The target is a DUF1659 domain-containing protein from an unclassified Clostridium, possibly a single domain of it.

Target sequence: MAVKKLPTSISLSIKVQNGVDSKGDAKFSSKSFSGVRAEANPDDVLAVGHAICEILEKETNGCYLSETSLLTNVEA

Starting minibinder: MKKSLSEDDALWIVVRFALDMLDFVNEQKEKALESGSEEEVAEELYHYIEHSFDDFRKEHPEVMQSPLARKLWDKFWDIILKKAQ

The predicted pose of the binder on its target:
């Protein structure tokens, strides 16, 4: 029968400049905010992520969601 | 034996508060739209949000000592109010 994907946890992650390497290129690290609800409105999550980027006053490289999902079978 | 709150922990607490508030506002506005009471609910939401932000400040003085968390808290005030209107 069919396999279903069920989300079990979601984190909001922002890549933030955290220094430079020996060549002078920007180094990035992640700030992660766990416990985002699966039912959360994605427009709101994005608005929250943008607000975080604005207050950090550092170069950022994207606003990401990390999902962990259960793969399960449905049998008849 | 008081430990200072890390900047990341302070940001997380504010982010969690804002997401919870936004979820509540969405729920109330959806109900108001269904019942045709949008203007009344918007006024009630403004007062609720004002009280909730005041309560947060009183309950989390350690968060309010973080300059970045305060900036984020102020931005969330604007975001949440616009959503409620």
């Amino acid at each position: 029968m069919a396999v279903k994907k069920l989300p079990t946890s979601i984190s909001l992650s922002i890549k933030v400049q955290n220094g430079v390497d020996s060549k002078g290129d920007a180094k990035f690290s992640s700030k992660s905010f766990s416990g985002v609800r699966a039912e959360a409105n994605p427009d709101d999550v994005l608005a929250v992520g943008h607000a975080i980027c604005e207050i950090l006053e550092k170069e950022t490289n994207g606003c990401y969601l990390s999902e962990t999902s259960l793969l399960t079978n449905v049998e008849a | 034996m008081k430990k200072s709150l890390s900047e990341d922990d302070a940001l997380w607490i504010v982010v969690r508060f804002a997401l919870d508030m936004l979820d509540f506002v969405n729920e109330q506005k959806e109900k108001a739209l269904e019942s045709g009471s949008e203007e009344e609910v918007a006024e009630e939401l403004y007062h609720y949000i004002e009280h909730s932000f005041d309560d947060f400040r009183k309950e989390h003085p350690e968060v309010m000592q973080s300059p970045l968390a305060r900036k984020l808290w102020d931005k969330f005030w604007d975001i949440i109010l616009k959503k409620a209107q």

All structures described here, like every gain, loss or neutral effect, are computational estimates rather than measurements.

The first mutant is Leu19Ala, and predicted affinity decreases. Leu19, on the binder's helix 1, rests against target Val45 and Val48, whereas alanine keeps no steady contact. Binder Arg16 also loses its hydrogen bond to the backbone of target Gly35. A methyl group is probably too short to reach this hydrophobic patch, so leucine stays.

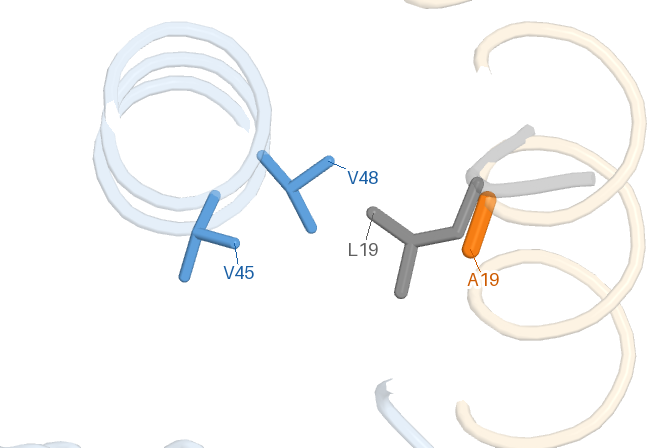
Leu19Ala near target Val45 and Val48, with the old side chain in gray, the new one in orange and target residues in blue. Each close-up shows one of several predicted models, with close polar atoms joined by dashes; some don't hold up in repeat predictions, and the text doesn't count them.

Leu22Met/Leu68Trp/Lys75Arg/Ile79Met ranks about level with the starting design. Met22 adds target Val48 to the existing contact with Asp44. On helix 4, Trp68 extends from target Ile55 to Leu56, and Met79 settles against target Ala47. Arg75 keeps the salt bridge to target Glu54 but gives up lysine's packing against that residue, Ala51 and Ile55, while binder Phe76 leaves Ala51. Gains and losses may cancel, and nothing is carried forward.

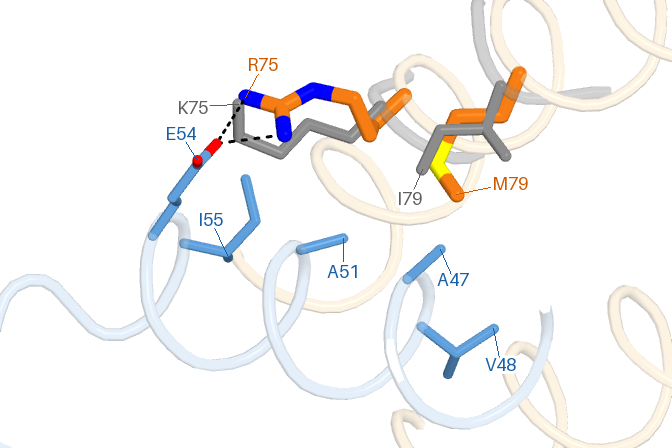
Lys75Arg and Ile79Met beside target Ala47, Val48, Ala51, Glu54 and Ile55.

With Val15Asp, predicted affinity is essentially unchanged. Valine, on helix 1, touches target Phe33, Val48 and Ile52, and aspartate retains only Phe33. A carboxylate among hydrophobic side chains would usually be costly, so the contacts do not explain this tolerance. Valine is kept.

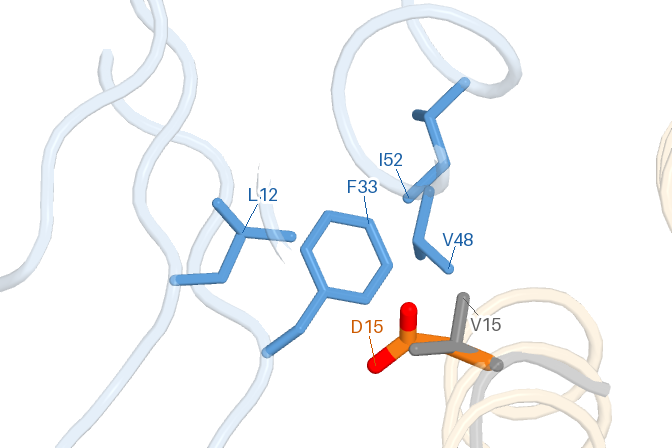
Val15Asp with target Leu12, Phe33, Val48 and Ile52.

For Arg16Ile, the predicted effect is positive. Arginine's hydrogen bond to the backbone of target Gly35 gives way to isoleucine packing against the same residue. Binder Leu19 gains target Val36, although binder Lys71 loosens from target Ile55. Glycine leaves this loop's backbone exposed, and a nonpolar side chain may cover it at less cost than a flexible, charged one that must shed water. This mutant becomes the best design so far.

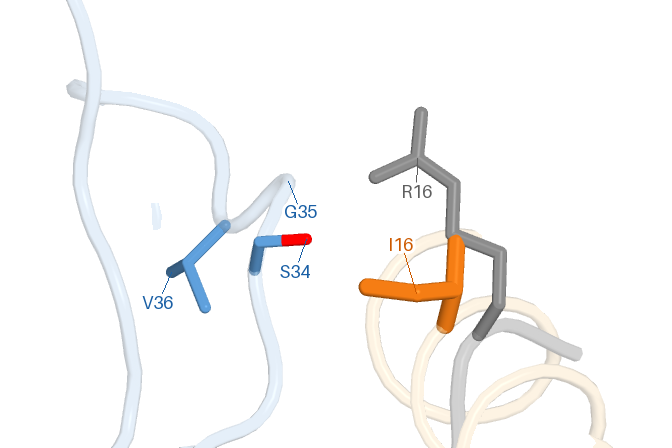
Arg16Ile beside target Ser34, Gly35 and Val36.

Leu22Ala/Asn26Leu/Lys71Gly/Leu72Phe ranks far worse and is dropped. The complex cannot be modelled with confidence, so only the old contacts offer clues. Leu22 lies against target Asp44, and Asn26 donates a hydrogen bond to it, which a leucine side chain cannot do. Leu72 sits among target Ala51, Ile52 and Ile55, where a ring might fit poorly. Lys71 hardly reaches the target, but glycine could destabilize helix 4. Any of these might contribute.

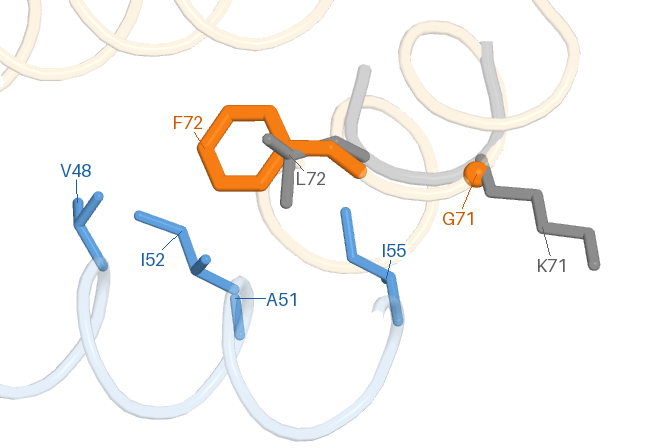
Leu72Phe and Lys71Gly with target Val48, Ala51, Ile52 and Ile55.

Asp20Tyr/Leu22Lys/Asp23Tyr/Lys83Arg is inferior by the score. Lys22 gains a salt bridge to target Asp44, but Arg83 loses the one that lysine makes there. Tyr23 trades a salt bridge with target Arg37 for packing against Arg37 and Glu39, and Tyr20, like the aspartate before it, only grazes Arg37. Binder Ile16 and Leu19 add contacts with target Val36 and Asp44, respectively. The lost ion pairs may outweigh these additions, and the mutant is set aside.

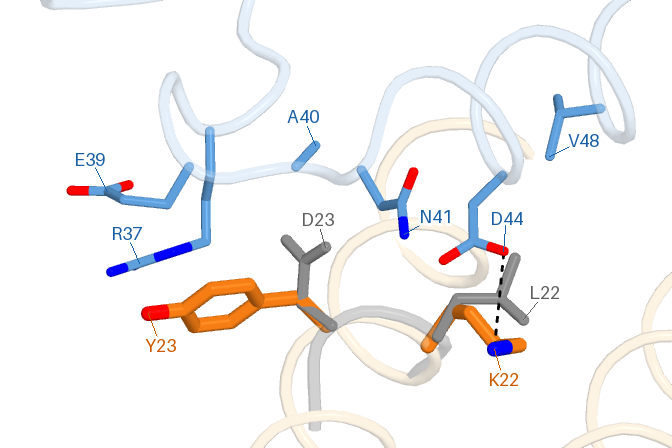
Asp23Tyr and Leu22Lys with target Arg37, Glu39, Ala40, Asn41, Asp44 and Val48.

Next comes Trp12Gln/Asp23Val/Phe24Tyr/Glu30Arg, all on helix 1, and predicted affinity increases. Gln12 does what tryptophan does in the best design so far, lying against target Phe33 and hydrogen bonding to the backbone of Ser34. Asp23 pairs with target Arg37 but also sits near the like charge of Asp44. Valine removes both interactions and nestles against target Glu39 and Ala40. Tyr24 and Arg30 make no lasting target contact. Elsewhere, binder Ile16 gains target Ser34, and binder Lys75 packs less against target Glu54. Relief of charge repulsion is a plausible benefit, though no substitution is tested alone. All four are carried forward.

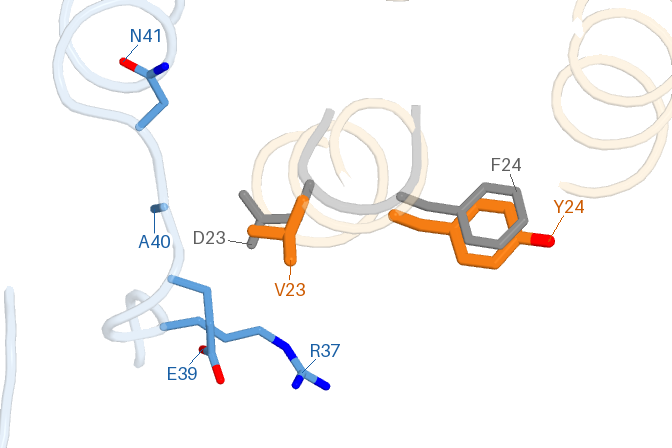
Asp23Val and Phe24Tyr with target Arg37, Glu39, Ala40 and Asn41.

The predicted effect of Leu11Tyr/Leu68Gly/Leu72Tyr/Lys75Asn is negative. Tyr11 reaches target Lys31, where leucine only brushes Phe33, and binder Phe76 picks up target Ile52. The substituted positions on helix 4 all lose something: Gly68 leaves target Ile55, Tyr72 leaves target Ala51, and Asn75 keeps Ile55 but loses Ala51 and the salt bridge to target Glu54. Thinner coverage of the target's helix is a likely cause, and none of these is kept.

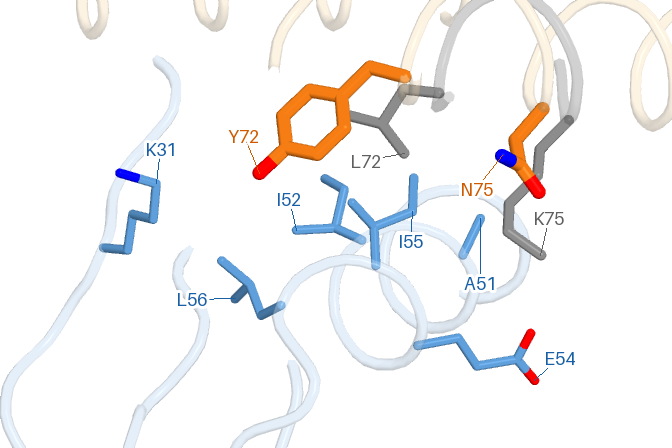
Leu72Tyr and Lys75Asn with target Lys31, Ala51, Ile52, Glu54, Ile55 and Leu56.

Under Ile16Glu/Leu19Phe/Leu22Ala/Lys83Gln, predicted affinity decreases sharply. Glu16 only skims target Ser34 and Gly35, while isoleucine covers both along with Val36. Phe19 keeps leucine's partners and adds target Leu12. Ala22 still touches target Asp44, and Gln83 reduces the salt bridge there to a hydrogen bond. Binder Gln12 and Lys75 gain contacts with target Ser34 and Glu54, respectively. Poorer cover of the loop and the missing ion pair may matter more than the extra packing. The mutant is discarded.

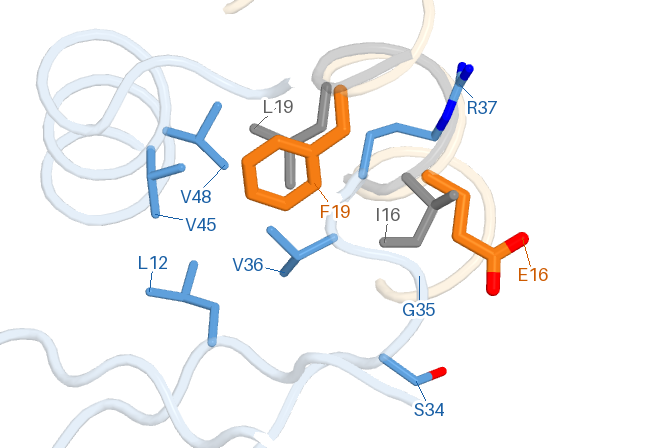
Leu19Phe and Ile16Glu with target Leu12, Ser34, Gly35, Val36, Arg37, Val45 and Val48.

Val15Phe/Lys71Met/Leu72Val/Lys83Glu ranks worse than the best design so far. Phe15 keeps target Phe33 and reaches Leu12, Val36 and Val48, but leaves Ile52. Met71 gains target Ile55, while the shorter Val72 holds only Ile55, losing Ala51 and Ile52. Glu83, now carrying the same charge as target Asp44, no longer contacts it. Binder Leu19 and Val23 move against Asp44, with Val23 leaving target Glu39 and binder Ile16 leaving target Ser34. The losses at 72 and 83 are reasonable suspects, and the set is not adopted.

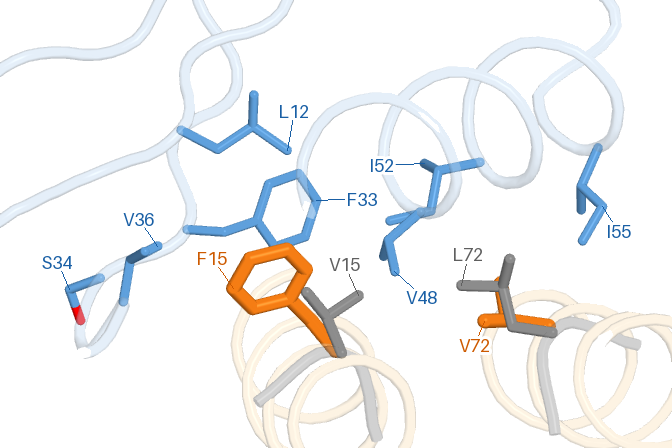
Val15Phe and Leu72Val with target Leu12, Phe33, Ser34, Val36, Val48, Ile52 and Ile55.

Met1Ser/Leu11Met/Arg57Ala/Gln65Arg is superior by the score. Only position 11 changes its target contacts: methionine packs against Phe33 on the target's strand, which leucine scarcely reaches. Its longer, flexible side chain may close that gap. Positions 1, 57 and 65, at the N-terminus and on helices 2 and 3, have no steady target contact before or after, but could act through the binder's fold or charge. The credit cannot be divided, and all four join the best design so far.

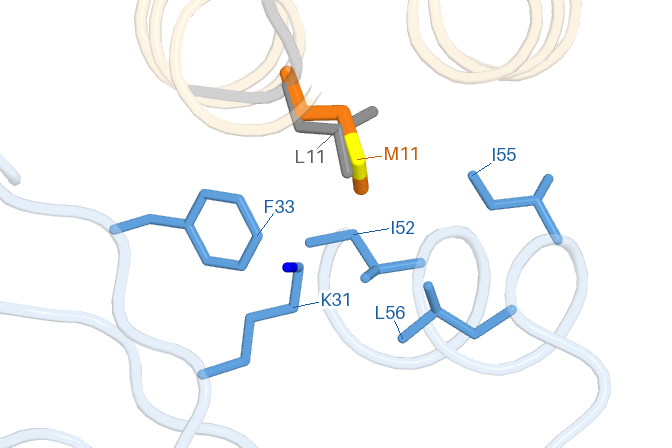
Leu11Met with target Lys31, Phe33, Ile52, Ile55 and Leu56.

Asp8Gln/Met11Phe/Leu19Ile/Leu68Met has a neutral predicted effect. Gln8 exchanges a salt bridge with target Lys31 for a hydrogen bond to the backbone of target Ser32. Phe11 extends beyond target Phe33 to Ile52 and Leu56, while Ile19 keeps target Val36 and Val48 but loses Val45. Met68 stays on target Ile55, where binder Lys71 joins it. Similar hydrophobic side chains seem acceptable in this combination, but with no advantage they are not retained.

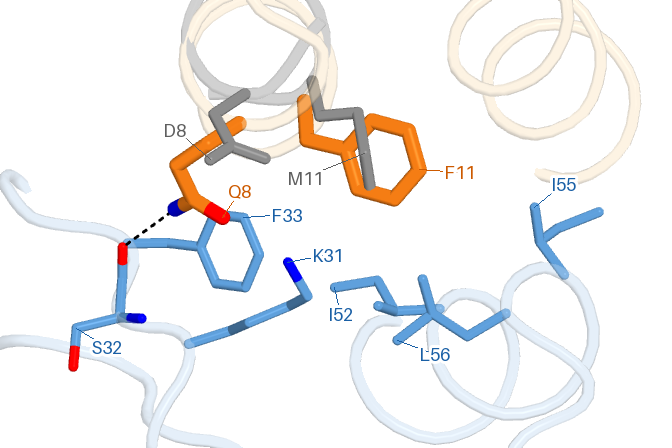
Met11Phe and Asp8Gln with target Lys31, Ser32, Phe33, Ile52, Ile55 and Leu56.

Phe76Tyr, on helix 4, leaves predicted affinity about where it is. The ring still lies against target Val48 and Ala51, and the hydroxyl adds a hydrogen bond to the backbone of Val48. That bond may only repay the cost of taking the hydroxyl out of water. Phenylalanine remains.

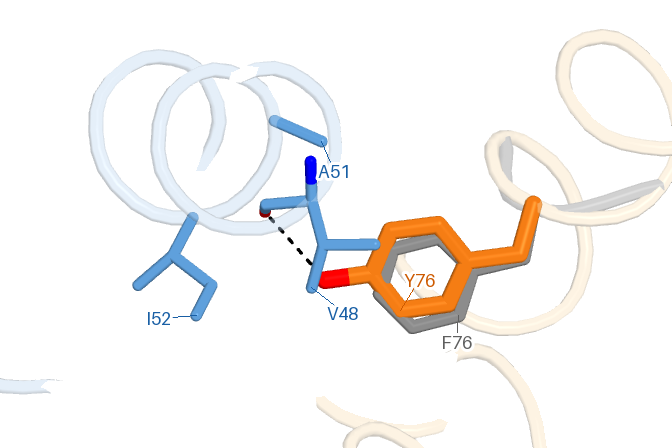
Phe76Tyr beside target Val48, Ala51 and Ile52.

For Met11Leu/Leu19Lys/Leu22Glu/Leu72Ser, the predicted effect is strongly negative, and no reliable bound arrangement emerges. Judging from the old contacts, Lys19 would bring a charge to target Val36, Val45 and Val48, and Glu22 would face the like charge of target Asp44. Ser72 would offer little to target Ala51, Ile52 and Ile55, and Leu11 would undo the closer approach to target Phe33. Several parts of the interface are probably weakened at once, and the mutant is dropped.

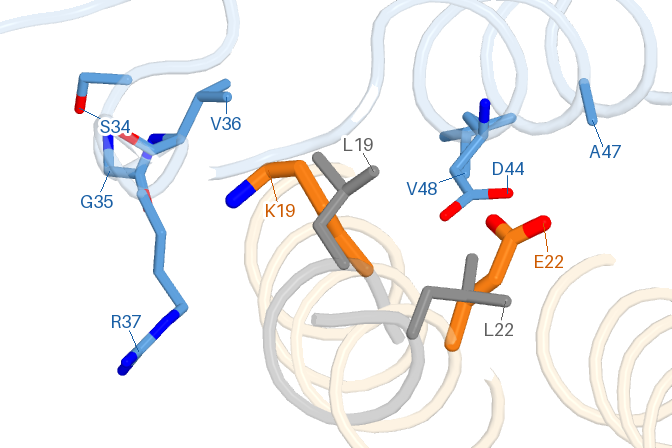
Leu19Lys and Leu22Glu with target Ser34, Gly35, Val36, Arg37, Asp44, Ala47 and Val48.

Ile16Met/Lys29Met/Leu68Lys/Asp78Glu is comparable by the score to the best design so far. Met16 covers target Ser34, Gly35 and Val36 as isoleucine does and adds Phe33. Lys68 still leans on target Ile55, presumably through its aliphatic stem, and positions 29 and 78 stay out of contact. Binder Leu19 loses target Val36, and binder Asp20 loses the salt bridge it has by now formed with target Arg37. The essential packing appears to survive, but nothing is carried forward.

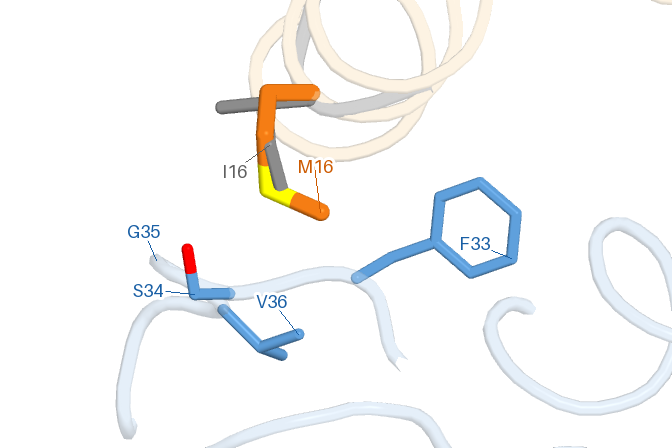
Ile16Met beside target Phe33, Ser34, Gly35 and Val36.

Met11Lys/Val15Met/Asn26Tyr/Leu72Met brings a large decrease in predicted affinity. Lys11 nearly loses target Phe33, Met15 keeps Phe33 but loses Ile52, and Met72 loses target Ala51. Tyr26 gives up the hydrogen bond to target Asp44 and only brushes Asn41. Binder Ile16, Val23 and Leu68 also slip from target Ser34, Arg37 and Ile55, though binder Lys71 and Phe76 gain Ile55 and Ile52. Since Val15Asp loses Ile52 without a penalty, the other changes look more suspect. None is kept.

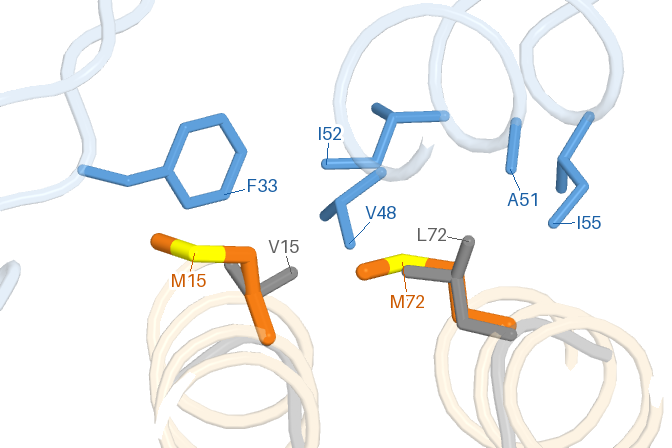
Val15Met and Leu72Met with target Phe33, Val48, Ala51, Ile52 and Ile55.

Ile16Ser/Leu19Arg/Asp20Trp/Val23Phe ranks worse. Ser16 leaves the target's loop, and Trp20 loses both packing and the salt bridge with target Arg37. Arg19 hydrogen bonds to the backbone of target Phe33 and Ser34 and lies along Gly35 and Val36, abandoning Val45 and Val48. Phe23 keeps target Arg37 but loses Glu39 and Ala40. Binder Gln12, Lys71 and Lys75 gain contacts with target Ser34, Ile55 and Glu54, respectively. The new bonds apparently do not make up for what helix 1 loses, and the mutant is set aside.

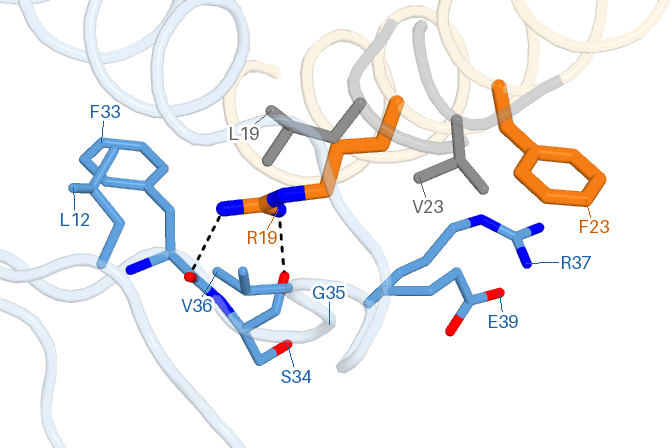
Leu19Arg and Val23Phe with target Leu12, Phe33, Ser34, Gly35, Val36, Arg37 and Glu39.

The best design overall combines Arg16Ile, Trp12Gln/Asp23Val/Phe24Tyr/Glu30Arg and Met1Ser/Leu11Met/Arg57Ala/Gln65Arg. It ranks far better than the starting design, and its interface is predicted with confidence.

Final sequence: SKKSLSEDDAMQIVVIFALDMLVYVNEQKRKALESGSEEEVAEELYHYIEHSFDDFAKEHPEVMRSPLARKLWDKFWDIILKKAQ

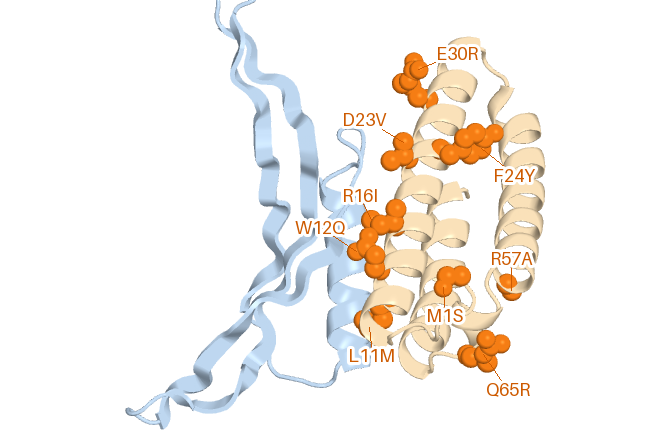
The whole final complex, with the target in pale blue, the binder in pale orange and side chains that differ from the start as orange spheres.

Against this target, the predictions favor a hydrophobic face built from helices 1 and 4. The best-supported choices, each tested singly, are leucine over alanine at binder position 19, against target Val36, Val45 and Val48, and isoleucine over arginine at 16, covering target Ser34 to Val36. Isoleucine at 19 and methionine at 16 are tolerated in combination. Evidence from grouped substitutions favors methionine or phenylalanine at 11 against target Phe33, a small nonpolar residue at 23 against target Glu39 and Ala40, and leucine at 72 among target Ala51, Ile52 and Ile55. Position 76 accepts phenylalanine or tyrosine, 68 accepts varied long or bulky side chains, and 15 tolerates even aspartate.

Around this face, the favored design pairs Asp8, Asp20, Lys75 and Lys83 with target Lys31, Arg37, Glu54 and Asp44, respectively, though the first two salt bridges can be lost in neutral mutants. Gln12 hydrogen bonds to the backbone of target Ser34, while Asn26 and Leu22 meet target Asp44. The predictions disfavor alanine at 19 and, less certainly because the substitutions come in groups, charged or aromatic residues at 19, short polar ones at 16, acids near target Asp44, and any tested replacement of Asn26, Leu72 or Lys83. Extra bulk or an added hydrogen bond does not by itself promise higher predicted affinity.